# Fitting an antibody to the KTSC domain, one mutation at a time

The target is a KTSC domain-containing protein, and the binder is an antibody Fv made of two chains, VH and VL. Structures and outcomes alike were computed, not measured, so whether any of these designs really binds is unknown. Residues are numbered sequentially along each chain, not by an antibody numbering scheme.

Target: MRRISVVSSNLASVGYESGSGTLEVQFHSGAIYQYTGVPESVYSGLMGAASKGGYLDAFVKKAGYPAVRVS

Starting binder: VH: QVQLQESGPGLVKPSETLSLTCAVSGYSISPGNLLGWIRQPPGKGLEWIGSIFYSGSTSYNPSLKSRVTISVDTSKNQFSLKLSSVTAADTAVYYCAGLDPTIAGFNNWGQGTLVTVSS VL: QSVLTQPPSVSAAPGQKVTISCSGSSSDLGVFGFSWYQQLPGTAPKLLIYDNSKRPSGIPDRFSGSKSGTSATLGITGLQTGDEADYYCGTIDSSASAVFGGGTKLEIK

This is the structural model for those sequences.
């Protein structure tokens, strides 16, 4: 999936596919995770957040979207 | 357009369970939506009770957590609050409010419903 | 426990300017910015400011917000009698939990 580099202490890049609602996140550790069923509004919120790591925790991880490590 | 409406008994006896429903109209509840319950004792400030994602994942105010259950019924487009073992200190106006994840703020509020705890 | 502290009341004359402070008890408050809510007498709160300084559609620009460290400030210029209300600051943490300030009563004299 194509990802956009972001400024974050935890996240290196973020990608989103609207057809499947798949949010893909690359961490600075090198780990890559995919979250499925994520609404585009949540992706927009993540990309607009001052703390992207905090947003991911509060509105993606806490919300309980299915997650898979892909790398 | 999007409207929230609280409903439930206005009078609850001490030691019983306070039970409220928030009906959402104007669109179906979708993934990513978050609903909060907030209360306000007469003449006092706002107190967050807890919040629920459409998925059913919850967060609760630690001071109330042992007595609070929040749930969602997606088939009815409704959220509920149960607060057990109530006392007079639980007398308040109870609000449900929608939290927009793009702004991280409560941007839609119900009108509120007064619940009095009295014998 | 995380706390947002506001003065209990402020007052000013019509046409004047007022600021309302909101002080956070810890550095993890305001991670997603601070929000401000207006509560007119007998009504539900209404979102006035989000992300420290942004206004929802329909909120006039005489309402402003700012952040410094763990503190937030609401500014209101050109005060009108209809601005007499309670004002709450609030924030959301990384656990999707909310915190509200104690509220500030604005009196127009």
């Amino acid at each position: 999936m194509r990802r956009i580099s972001v400024v974050s202490s935890n996240l290196a890049s973020v990608g989103y596919e609207s057809g499947s609602g798949t949010l893909e996140v690359q961490f600075h550790s090198g780990a890559i995770y995919q979250y499925t069923g994520v609404p585009e509004s949540v992706y927009s919120g993540l990309m607009g957040a001052a703390s992207k790591g905090g947003y991911l925790d509060a509105f993606v991880k806490k919300a309980g979207y299915p997650a898979v490590r892909v790398s | 357009q999007v409207q929230l409406q609280e409903s439930g008994p206005g009078l609850v006896k001490p030691s019983e369970t306070l039970s409220l429903t928030c009906a959402v109209s104007g669109y179906s509840i979708s993934p990513g939506n978050l609903l909060g319950w907030i209360r306000q004792p007469p003449g006092k400030g706002l107190e967050w009770i807890g919040s629920i994602f459409y998925s059913g994942s919850t967060s609760y105010n630690p001071s109330l957590k042992s007595r609070v259950t929040i749930s969602v019924d997606t088939s009815k487009n409704q959220f509920s609050l149960k607060l057990s073992s109530v006392t007079a200190a639980d007398t308040a106006v109870y609000y449900c409010a929608g939290l927009d994840p793009t702004i991280a703020g409560f941007n839609n509020w119900g009108q509120g419903t007064l619940v009095t705890v009295s014998s | 426990q995380s706390v947002l502290t506001q003065p209990p009341s402020v007052s000013a004359a019509p046409g004047q300017k007022v600021t309302i402070s909101c002080s956070g008890s810890s550095s993890d408050l305001g991670v997603f910015g601070f929000s401000w809510y207006q509560q007119l007498p007998g009504t539900a709160p209404k979102l006035l400011i989000y992300d420290n300084s942004k206004r929802p559609s329909g909120i006039p620009d005489r309402f402003s917000g700012s952040k410094s460290g763990t503190s937030a400030t609401l500014g209101i210029t050109g005060l009108q009698t209809g601005d007499e209300a309670d004002y709450y600051c609030g924030t959301i943490d990384s656990s999707a939990s909310a915190v509200f300030g104690g509220g500030t009563k604005l009196e127009i004299k």

## The site and the starting interface

The starting binder sat on a patch built from two helical stretches and the loops beside them. Target V42 lies in one helix, and G54, Y55, A58 and F59 lie in another. K62, A63 and Y65 follow in a loop.

VH covered much of this patch. F53 in CDR-H2 lay against target F59, K62 and A63, while neighboring S55, S57 and T58 hydrogen-bonded to the loop. In CDR-H3, L99, P101 and A104 all met F59. On the VL side, F32 in CDR-L1 covered G54, Y55, A58 and F59, and CDR-L3 reached A58 through S94 and A96.

Each trial below changed one or two residues of the parent sequence, the running best at that point. The old contacts come first, so there is room to guess before reading on.

## CDR-H2 over the K62–A63 loop

Trial 1 was F53R in VH. The phenylalanine's ring rested on target F59, K62 and A63. The computed verdict on binding with F53R in the binder: much worsened. The parent sequence stayed as it was. The model could not place R53 reliably, so there are no new contacts to read. One plausible reason is that arginine brought a positive charge close to the target's own positive K62, where a neutral ring had been.

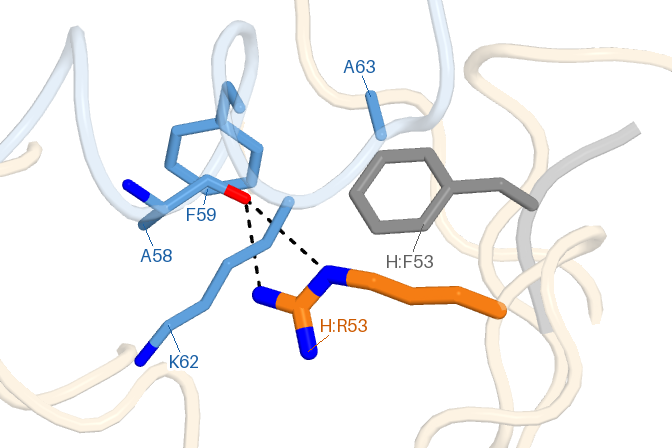
VH F53R, with the old side chain in gray, the new one in orange and target residues A58, F59, K62 and A63 in blue. The close-ups each come from a single predicted structure, whose polar contacts are dashed; the text counts only contacts that most of the models share.

Trial 2 took the same VH position to asparagine, F53N. For this variant, the predicted binding affinity declined, though less severely than with arginine, and the mutation was dropped. N53 hydrogen-bonded to the backbone of K62 and touched A63, but the whole binder shifted. The bonds from S55, S57 and T58 to the loop were lost, while P31, G32 and L34 gained contacts. Asparagine is smaller and more polar than phenylalanine, so it probably could not replace the greasy surface that the ring supplied.

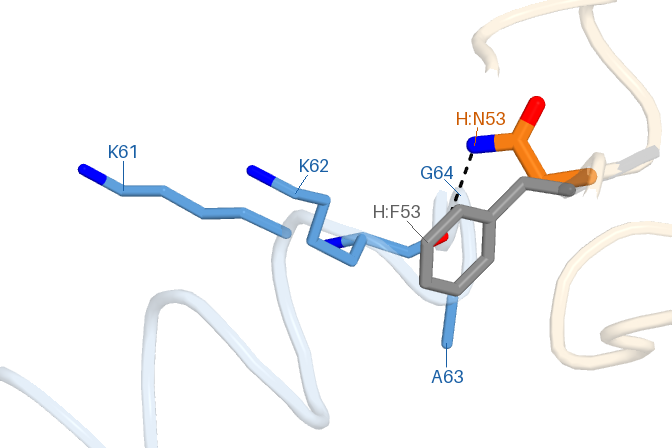
VH F53N, with the old binder laid onto the new pose, near target residues K61, K62, A63 and G64.

Trial 3 paired S55T in VH with S94Y in VL. S55 hydrogen-bonded through its side chain to the backbone of A63, and S94 made a backbone-to-backbone bond with A58. The binder with S55T + S94Y was expected to bind the target less avidly than the parent sequence, which was kept. T55 now bonded to the backbone of K62. Y94 bonded to the backbone of S51 and lay against S51, G54 and Y55. The pose moved, and VH F53 lost F59. The bulk of tyrosine may have pushed the chains out of place, but the two mutations cannot be separated.

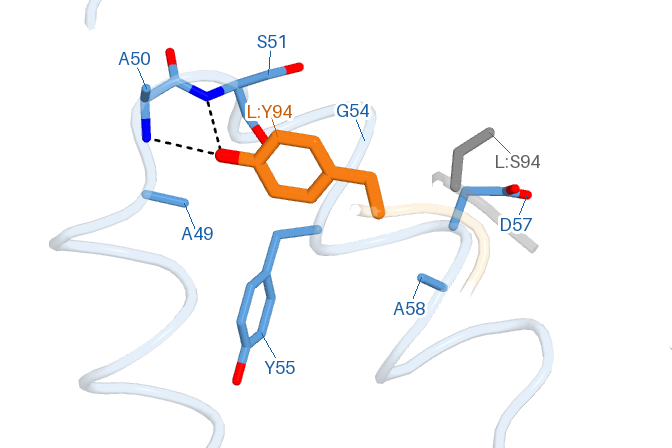
VL S94Y, near target residues A49, A50, S51, G54, Y55, D57 and A58.

## CDR-L1 above G54 and Y55

Trial 4 was F32N in VL. The phenylalanine spread over G54, Y55, A58 and F59. With F32N, the binder was modelled to grip the target better, and the mutation was carried forward. N32 gave up the contacts with A58 and F59, but its side chain hydrogen-bonded to the backbone of G54 and Y55. VL I92 also came to rest on F59. A likely reason is that a compact polar side chain could pair with exposed backbone here, which phenylalanine cannot do.

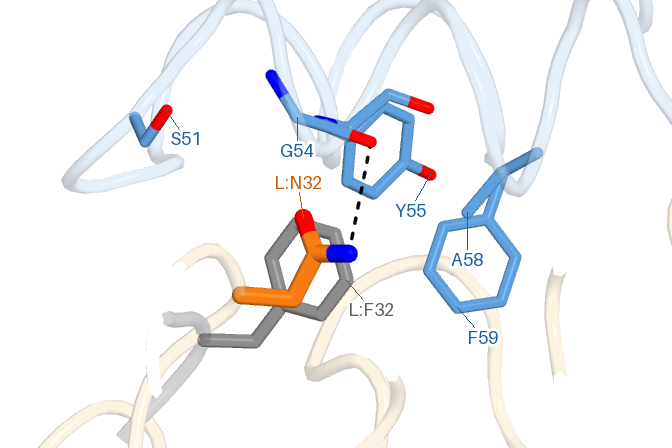
VL F32N, near target residues S51, G54, Y55, A58 and F59.

## CDR-H1 and CDR-H3 around Y65 and F59

Trial 5 made two VH mutations, P31I + A104L. P31 touched target P39, and A104 touched F59. In the prediction, this variant looked like a better binder than the parent sequence, so both mutations were carried forward. The pose shifted. I31 now met G64, Y65 and P66, and L104 reached S41 as well as F59. S55 moved its bond from the backbone of A63 to that of K62, and F53 let go of F59. Both new side chains offer more flexible hydrophobic surface, which probably suited this greasy ground, though the pair was never split.

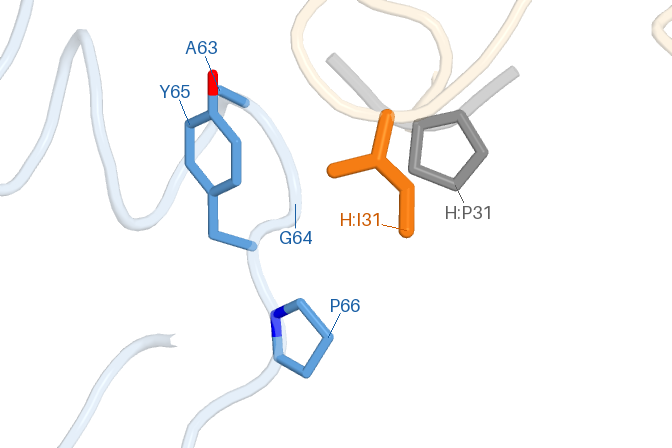
VH P31I, with the old binder laid onto the new pose, near target residues A63, G64, Y65 and P66.

Trial 6 was L104F in VH. The leucine sat on S41 and F59. With L104F, the binder may well bind the target just as before, according to the model, and the parent sequence kept its leucine. F104 held both contacts and added V42, while I31 lost its touch on G64. Leucine and phenylalanine are both large and hydrophobic, which may be why the swap made little difference.

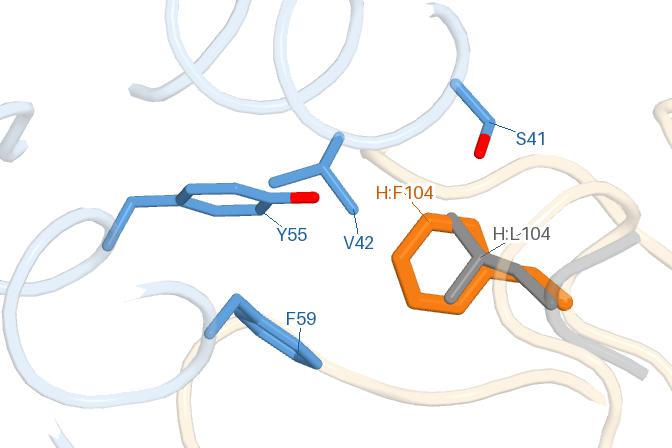
VH L104F, near target residues S41, V42, Y55 and F59.

Trial 7 joined P101L in VH to S94A in VL. P101 lay on P39 and made a backbone hydrogen bond to S41. S94 was only grazing G54, Y55, A58 and F59. The computed verdict on binding with P101L + S94A in the binder: improved. Both mutations were carried forward. L101 kept the backbone bond to S41 and now lay against V42, F59 and Y65, while A94 grazed the same residues as before. The visible gain was at L101, whose longer hydrophobic side chain probably fitted between those residues, but the share owed to A94 is unknown.

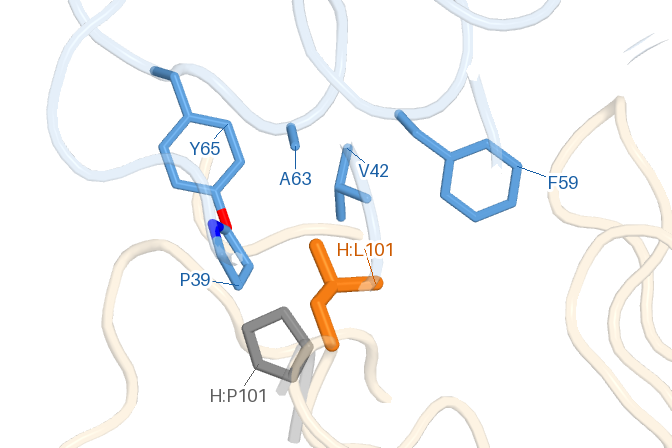
VH P101L, near target residues P39, V42, F59, A63 and Y65.

Trial 8 was I31V in VH. By now I31 rested on Y65 alone. For the I31V variant, the predicted binding affinity declined sharply, and isoleucine stayed. V31 lost Y65 and made only a backbone bond to S41. The pose shifted, L101 lost its own bond to S41, and S55 swung back to the backbone of A63. Valine is one carbon shorter than isoleucine, so it may simply have been too small to hold against Y65.

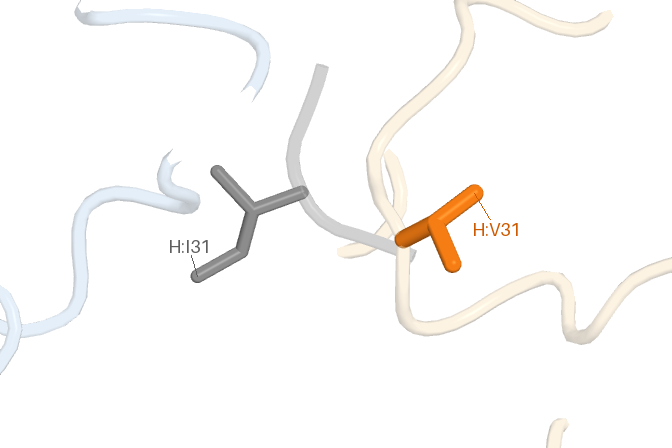
VH I31V, with the old binder laid onto the new pose and no target residue close enough to be drawn.

## The light chain, with a return to CDR-H2

Trial 9 was N32M in VL. N32 hydrogen-bonded to Y55 and rested on it. The binder with N32M was expected to bind the target far less avidly than the parent sequence, and asparagine was kept. M32 touched G54, Y55 and F59 but had no hydrogen bond to offer. Neighboring V31 lost G45 and G48, and VH L104 lost S41. As with the original phenylalanine, hydrophobic contact seems not to have made up for the lost polar one.

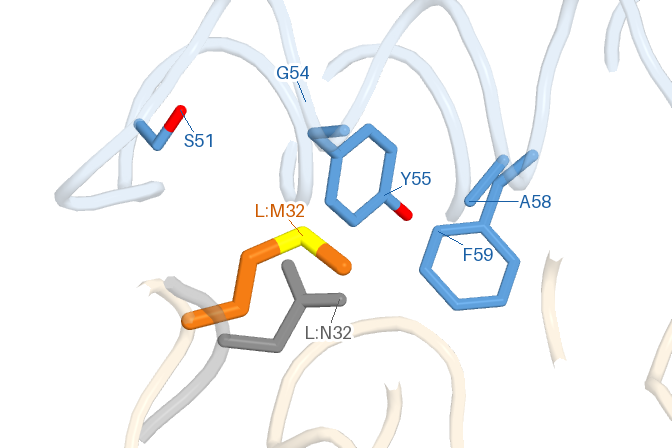
VL N32M, with the old binder laid onto the new pose, near target residues S51, G54, Y55, A58 and F59.

Trial 10 combined S57D in VH with S95F in VL. S57 lay on K62 and hydrogen-bonded to its backbone, and S95 only skimmed A58 and F59. With S57D + S95F, the binder was modelled to grip the target much worse, and neither mutation was kept. The model placed neither new side chain reliably. An acid near K62 might have been expected to help, so charge does not explain the result. The bulk of F95 may have been a burden, but nothing here isolates it.

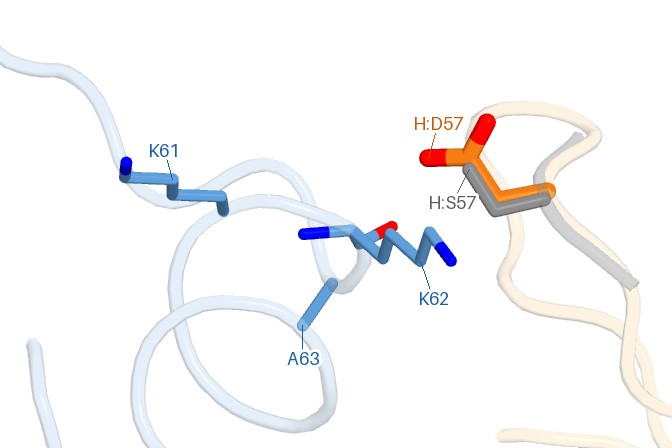
VH S57D, with the variant laid onto the earlier design's pose, near target residues K61, K62 and A63.

Trial 11 was A94N in VL. A94 had only light contact with G54, Y55, A58 and F59. In the prediction, the A94N variant looked like a far worse binder than the parent sequence, and alanine stayed. N94 gained a firmer contact with G54, yet across the interface VH L101 lost V42, Y65 and its backbone bond to S41. The larger, polar side chain probably disturbed a closely fitted spot.

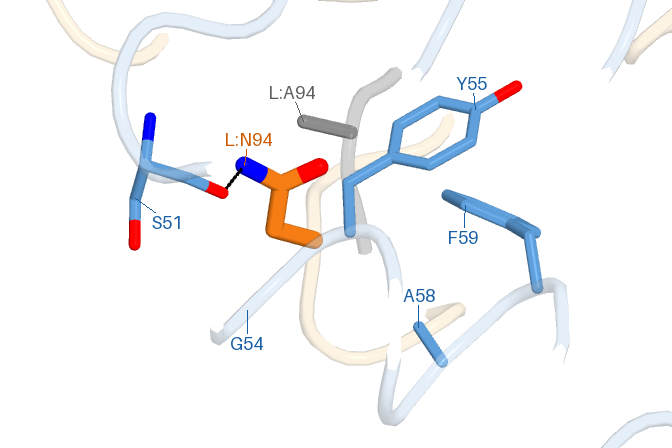
VL A94N, near target residues S51, G54, Y55, A58 and F59.

## Between the chains: CDR-H1, CDR-H3 and CDR-L3

Trial 12 was G32N in VH. G32 made only slight contact with Y65. With G32N, the binder may well bind the target just as before, the model suggested, and glycine was retained. N32 hydrogen-bonded to Y65, and T102 gained a backbone bond to S41. Against that, L101 lost V42 and Y65, and L104 lost F59. The new polar contact and the lost hydrophobic ones perhaps canceled out.

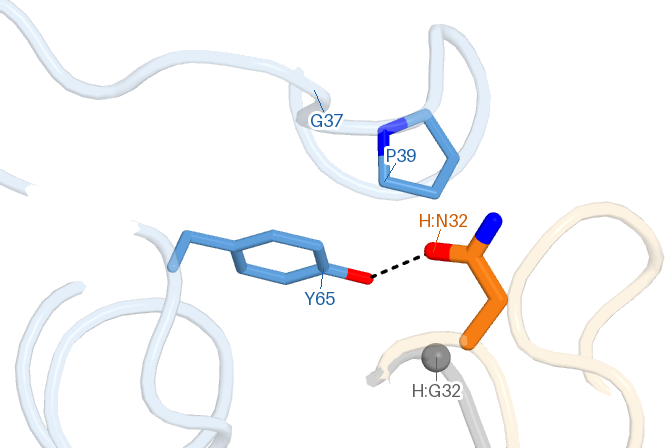
VH G32N, near target residues G37, P39 and Y65.

Trial 13 paired L101H in VH with A94S in VL. L101 covered V42, F59 and Y65 and made its backbone bond to S41, while A94 still grazed the helix. The computed verdict on binding with L101H + A94S in the binder: much worsened. The parent sequence held. H101 hydrogen-bonded to S41 and touched S41, V42 and F59 but lost Y65. S94 regained a backbone-to-backbone bond with A58. Histidine is more polar than leucine and may suit this greasy surface less well, though S94 could share the blame.

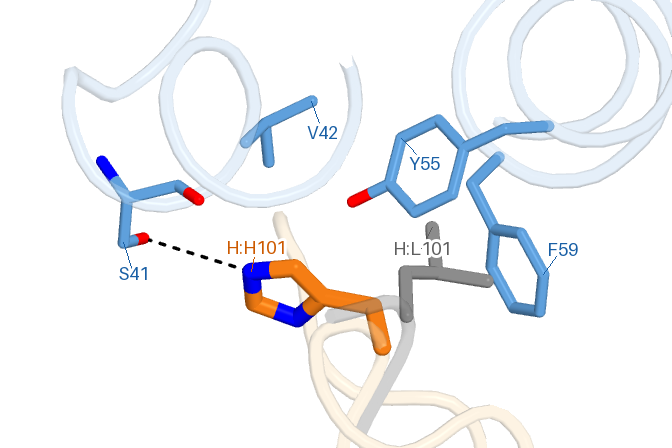
VH L101H, with the old binder laid onto the new pose, near target residues S41, V42, Y55 and F59.

Trial 14 made two VH mutations, S55A + L101A. S55 hydrogen-bonded to the backbone of K62, and L101 had the contacts just described. For this variant, the predicted binding affinity declined steeply, and both mutations were dropped. A55 had no lasting contact with the target, and A101 kept only a backbone bond, now to Y55. The pose shifted, with F53 and L99 moving onto F59. Alanine offers neither the hydroxyl of serine nor the bulk of leucine, so either loss could have mattered.

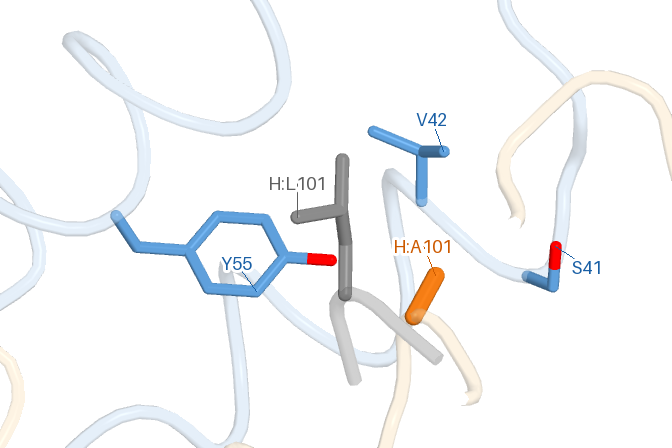
VH L101A, with the old binder laid onto the new pose, near target residues S41, V42 and Y55.

Trial 15 joined G32V in VH to A96G in VL. G32 sat lightly by Y65, and A96 rested on F59. The binder with G32V + A96G was expected to bind the target far less avidly than the parent sequence, which was kept. V32 made only passing contact with P39 and Y65, G96 had a weaker hold on F59, and L101 lost V42 and Y65. Glycine has no side chain to press on F59, and valine adds bulk without a polar group; which mattered more is unclear.

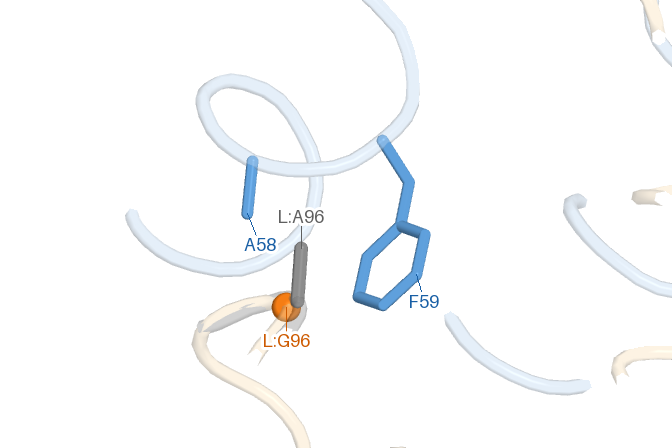
VL A96G, near target residues A58 and F59.

Trial 16 made two VH mutations, I31A + L101T. I31 lay on Y65, and L101 on V42, F59 and Y65. With I31A + L101T, the binder was modelled to grip the target worse, and the parent sequence stood. A31 only brushed P39 and S41. T101 kept F59 and made a backbone bond to Y55. The pose shifted, and T102 lost P39. Both replacements are smaller, so lost hydrophobic surface is the likely cause.

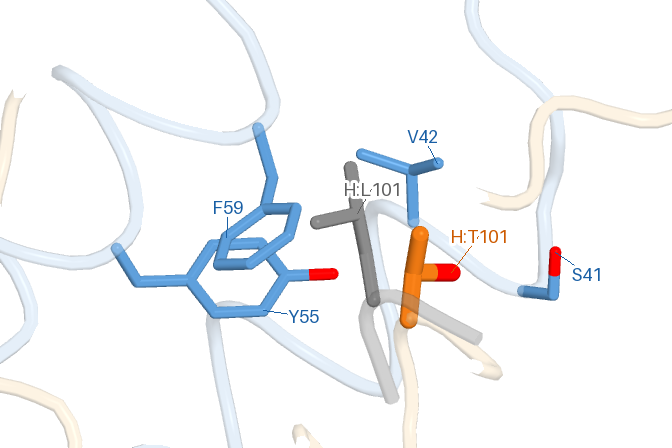
VH L101T, with the old binder laid onto the new pose, near target residues S41, V42, Y55 and F59.

Trial 17 was D93L in VL. D93 had little contact with the target beyond a light touch on F59. In the prediction, the D93L variant looked like a far worse binder than the parent sequence, so aspartate stayed. L93 touched F59 just as lightly, I31 gained G64, and L101 lost V42. These small changes do not explain so large a drop.

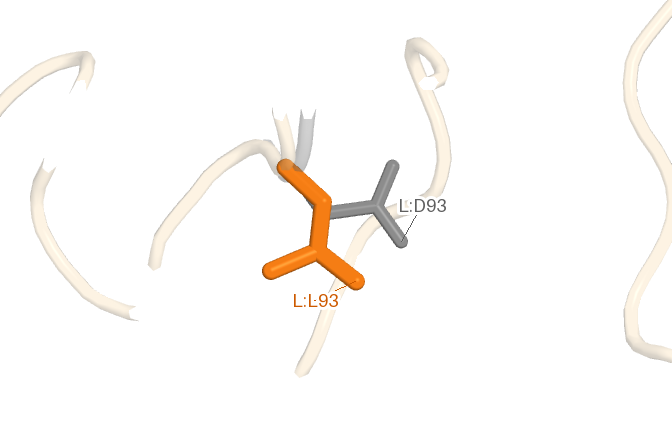
VL D93L, with no target residue close enough to be drawn.

Trial 18 made two VH mutations, I31L + L101F, at positions whose contacts were unchanged: Y65 for I31, and S41, V42, F59 and Y65 for L101. With I31L + L101F, the binder may well bind the target much less avidly, by the model's estimate, and neither mutation was adopted. L31 only grazed P39. F101 held V42 and F59 but lost Y65, and its backbone bond moved to Y55. The pose shifted as well. Both replacements are hydrophobic, so shape, not greasiness, was probably at fault.

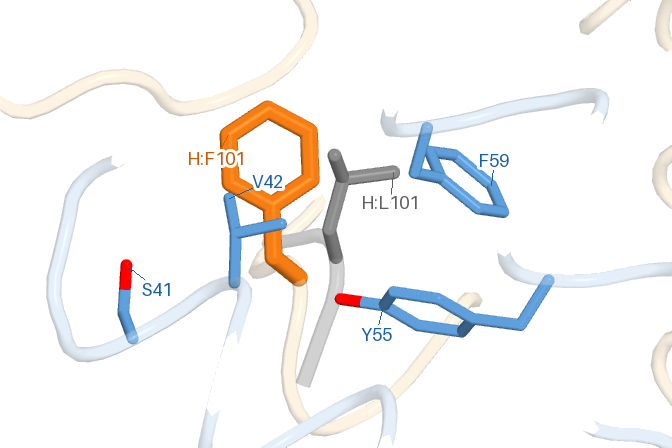
VH L101F, with the old binder laid onto the new pose, near target residues S41, V42, Y55 and F59.

## The final binder and what this target wants

The overall best was the design from trial 7, carrying P31I, P101L and A104L in VH and F32N and S94A in VL. It was predicted to bind far better than the starting binder.

Final binder: VH: QVQLQESGPGLVKPSETLSLTCAVSGYSISIGNLLGWIRQPPGKGLEWIGSIFYSGSTSYNPSLKSRVTISVDTSKNQFSLKLSSVTAADTAVYYCAGLDLTILGFNNWGQGTLVTVSS VL: QSVLTQPPSVSAAPGQKVTISCSGSSSDLGVNGFSWYQQLPGTAPKLLIYDNSKRPSGIPDRFSGSKSGTSATLGITGLQTGDEADYYCGTIDASASAVFGGGTKLEIK

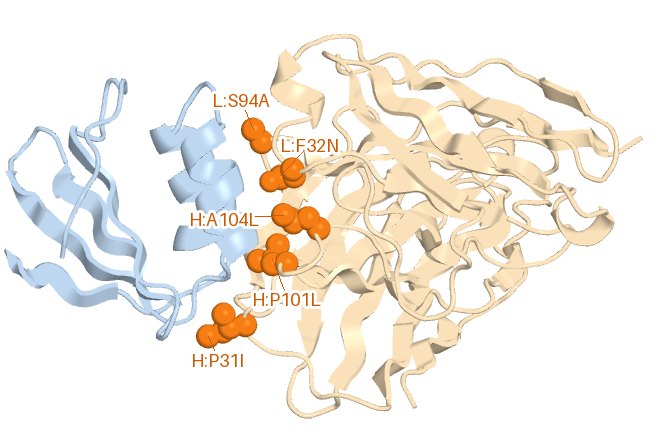
The whole final complex, with the target in pale blue, the binder in pale orange and the side chains that differ from the start as orange spheres.

The predictions favor a hydrophobic VH surface against target V42, F59 and Y65, with leucine at 101 and isoleucine at 31. Valine at 31 failed on its own in the model. Histidine, alanine, threonine and phenylalanine at 101 all fared worse too, but always beside a second mutation. Position 104 seems to want a large hydrophobic residue, and leucine and phenylalanine were predicted to serve equally well.

Over K62 and A63, the predictions favor phenylalanine at VH 53 and advise against arginine or asparagine. Serines at 55 and 57 bonded to the loop's backbone in the final model, but their replacements were tested only in pairs, so their worth is less certain. At VH 32, glycine and asparagine looked interchangeable, while valine was tried only in company.

On VL, position 32 favors asparagine, which can hydrogen-bond around G54 and Y55, over phenylalanine or methionine. Position 94 appears to want something small: asparagine alone was predicted to be costly, and tyrosine lost in a pair. Aspartate at 93 is best left alone, even though its contacts do not show why. Alanine at 96 touches F59 and is a sensible residue to keep, though the case against glycine there rests on a single paired trial.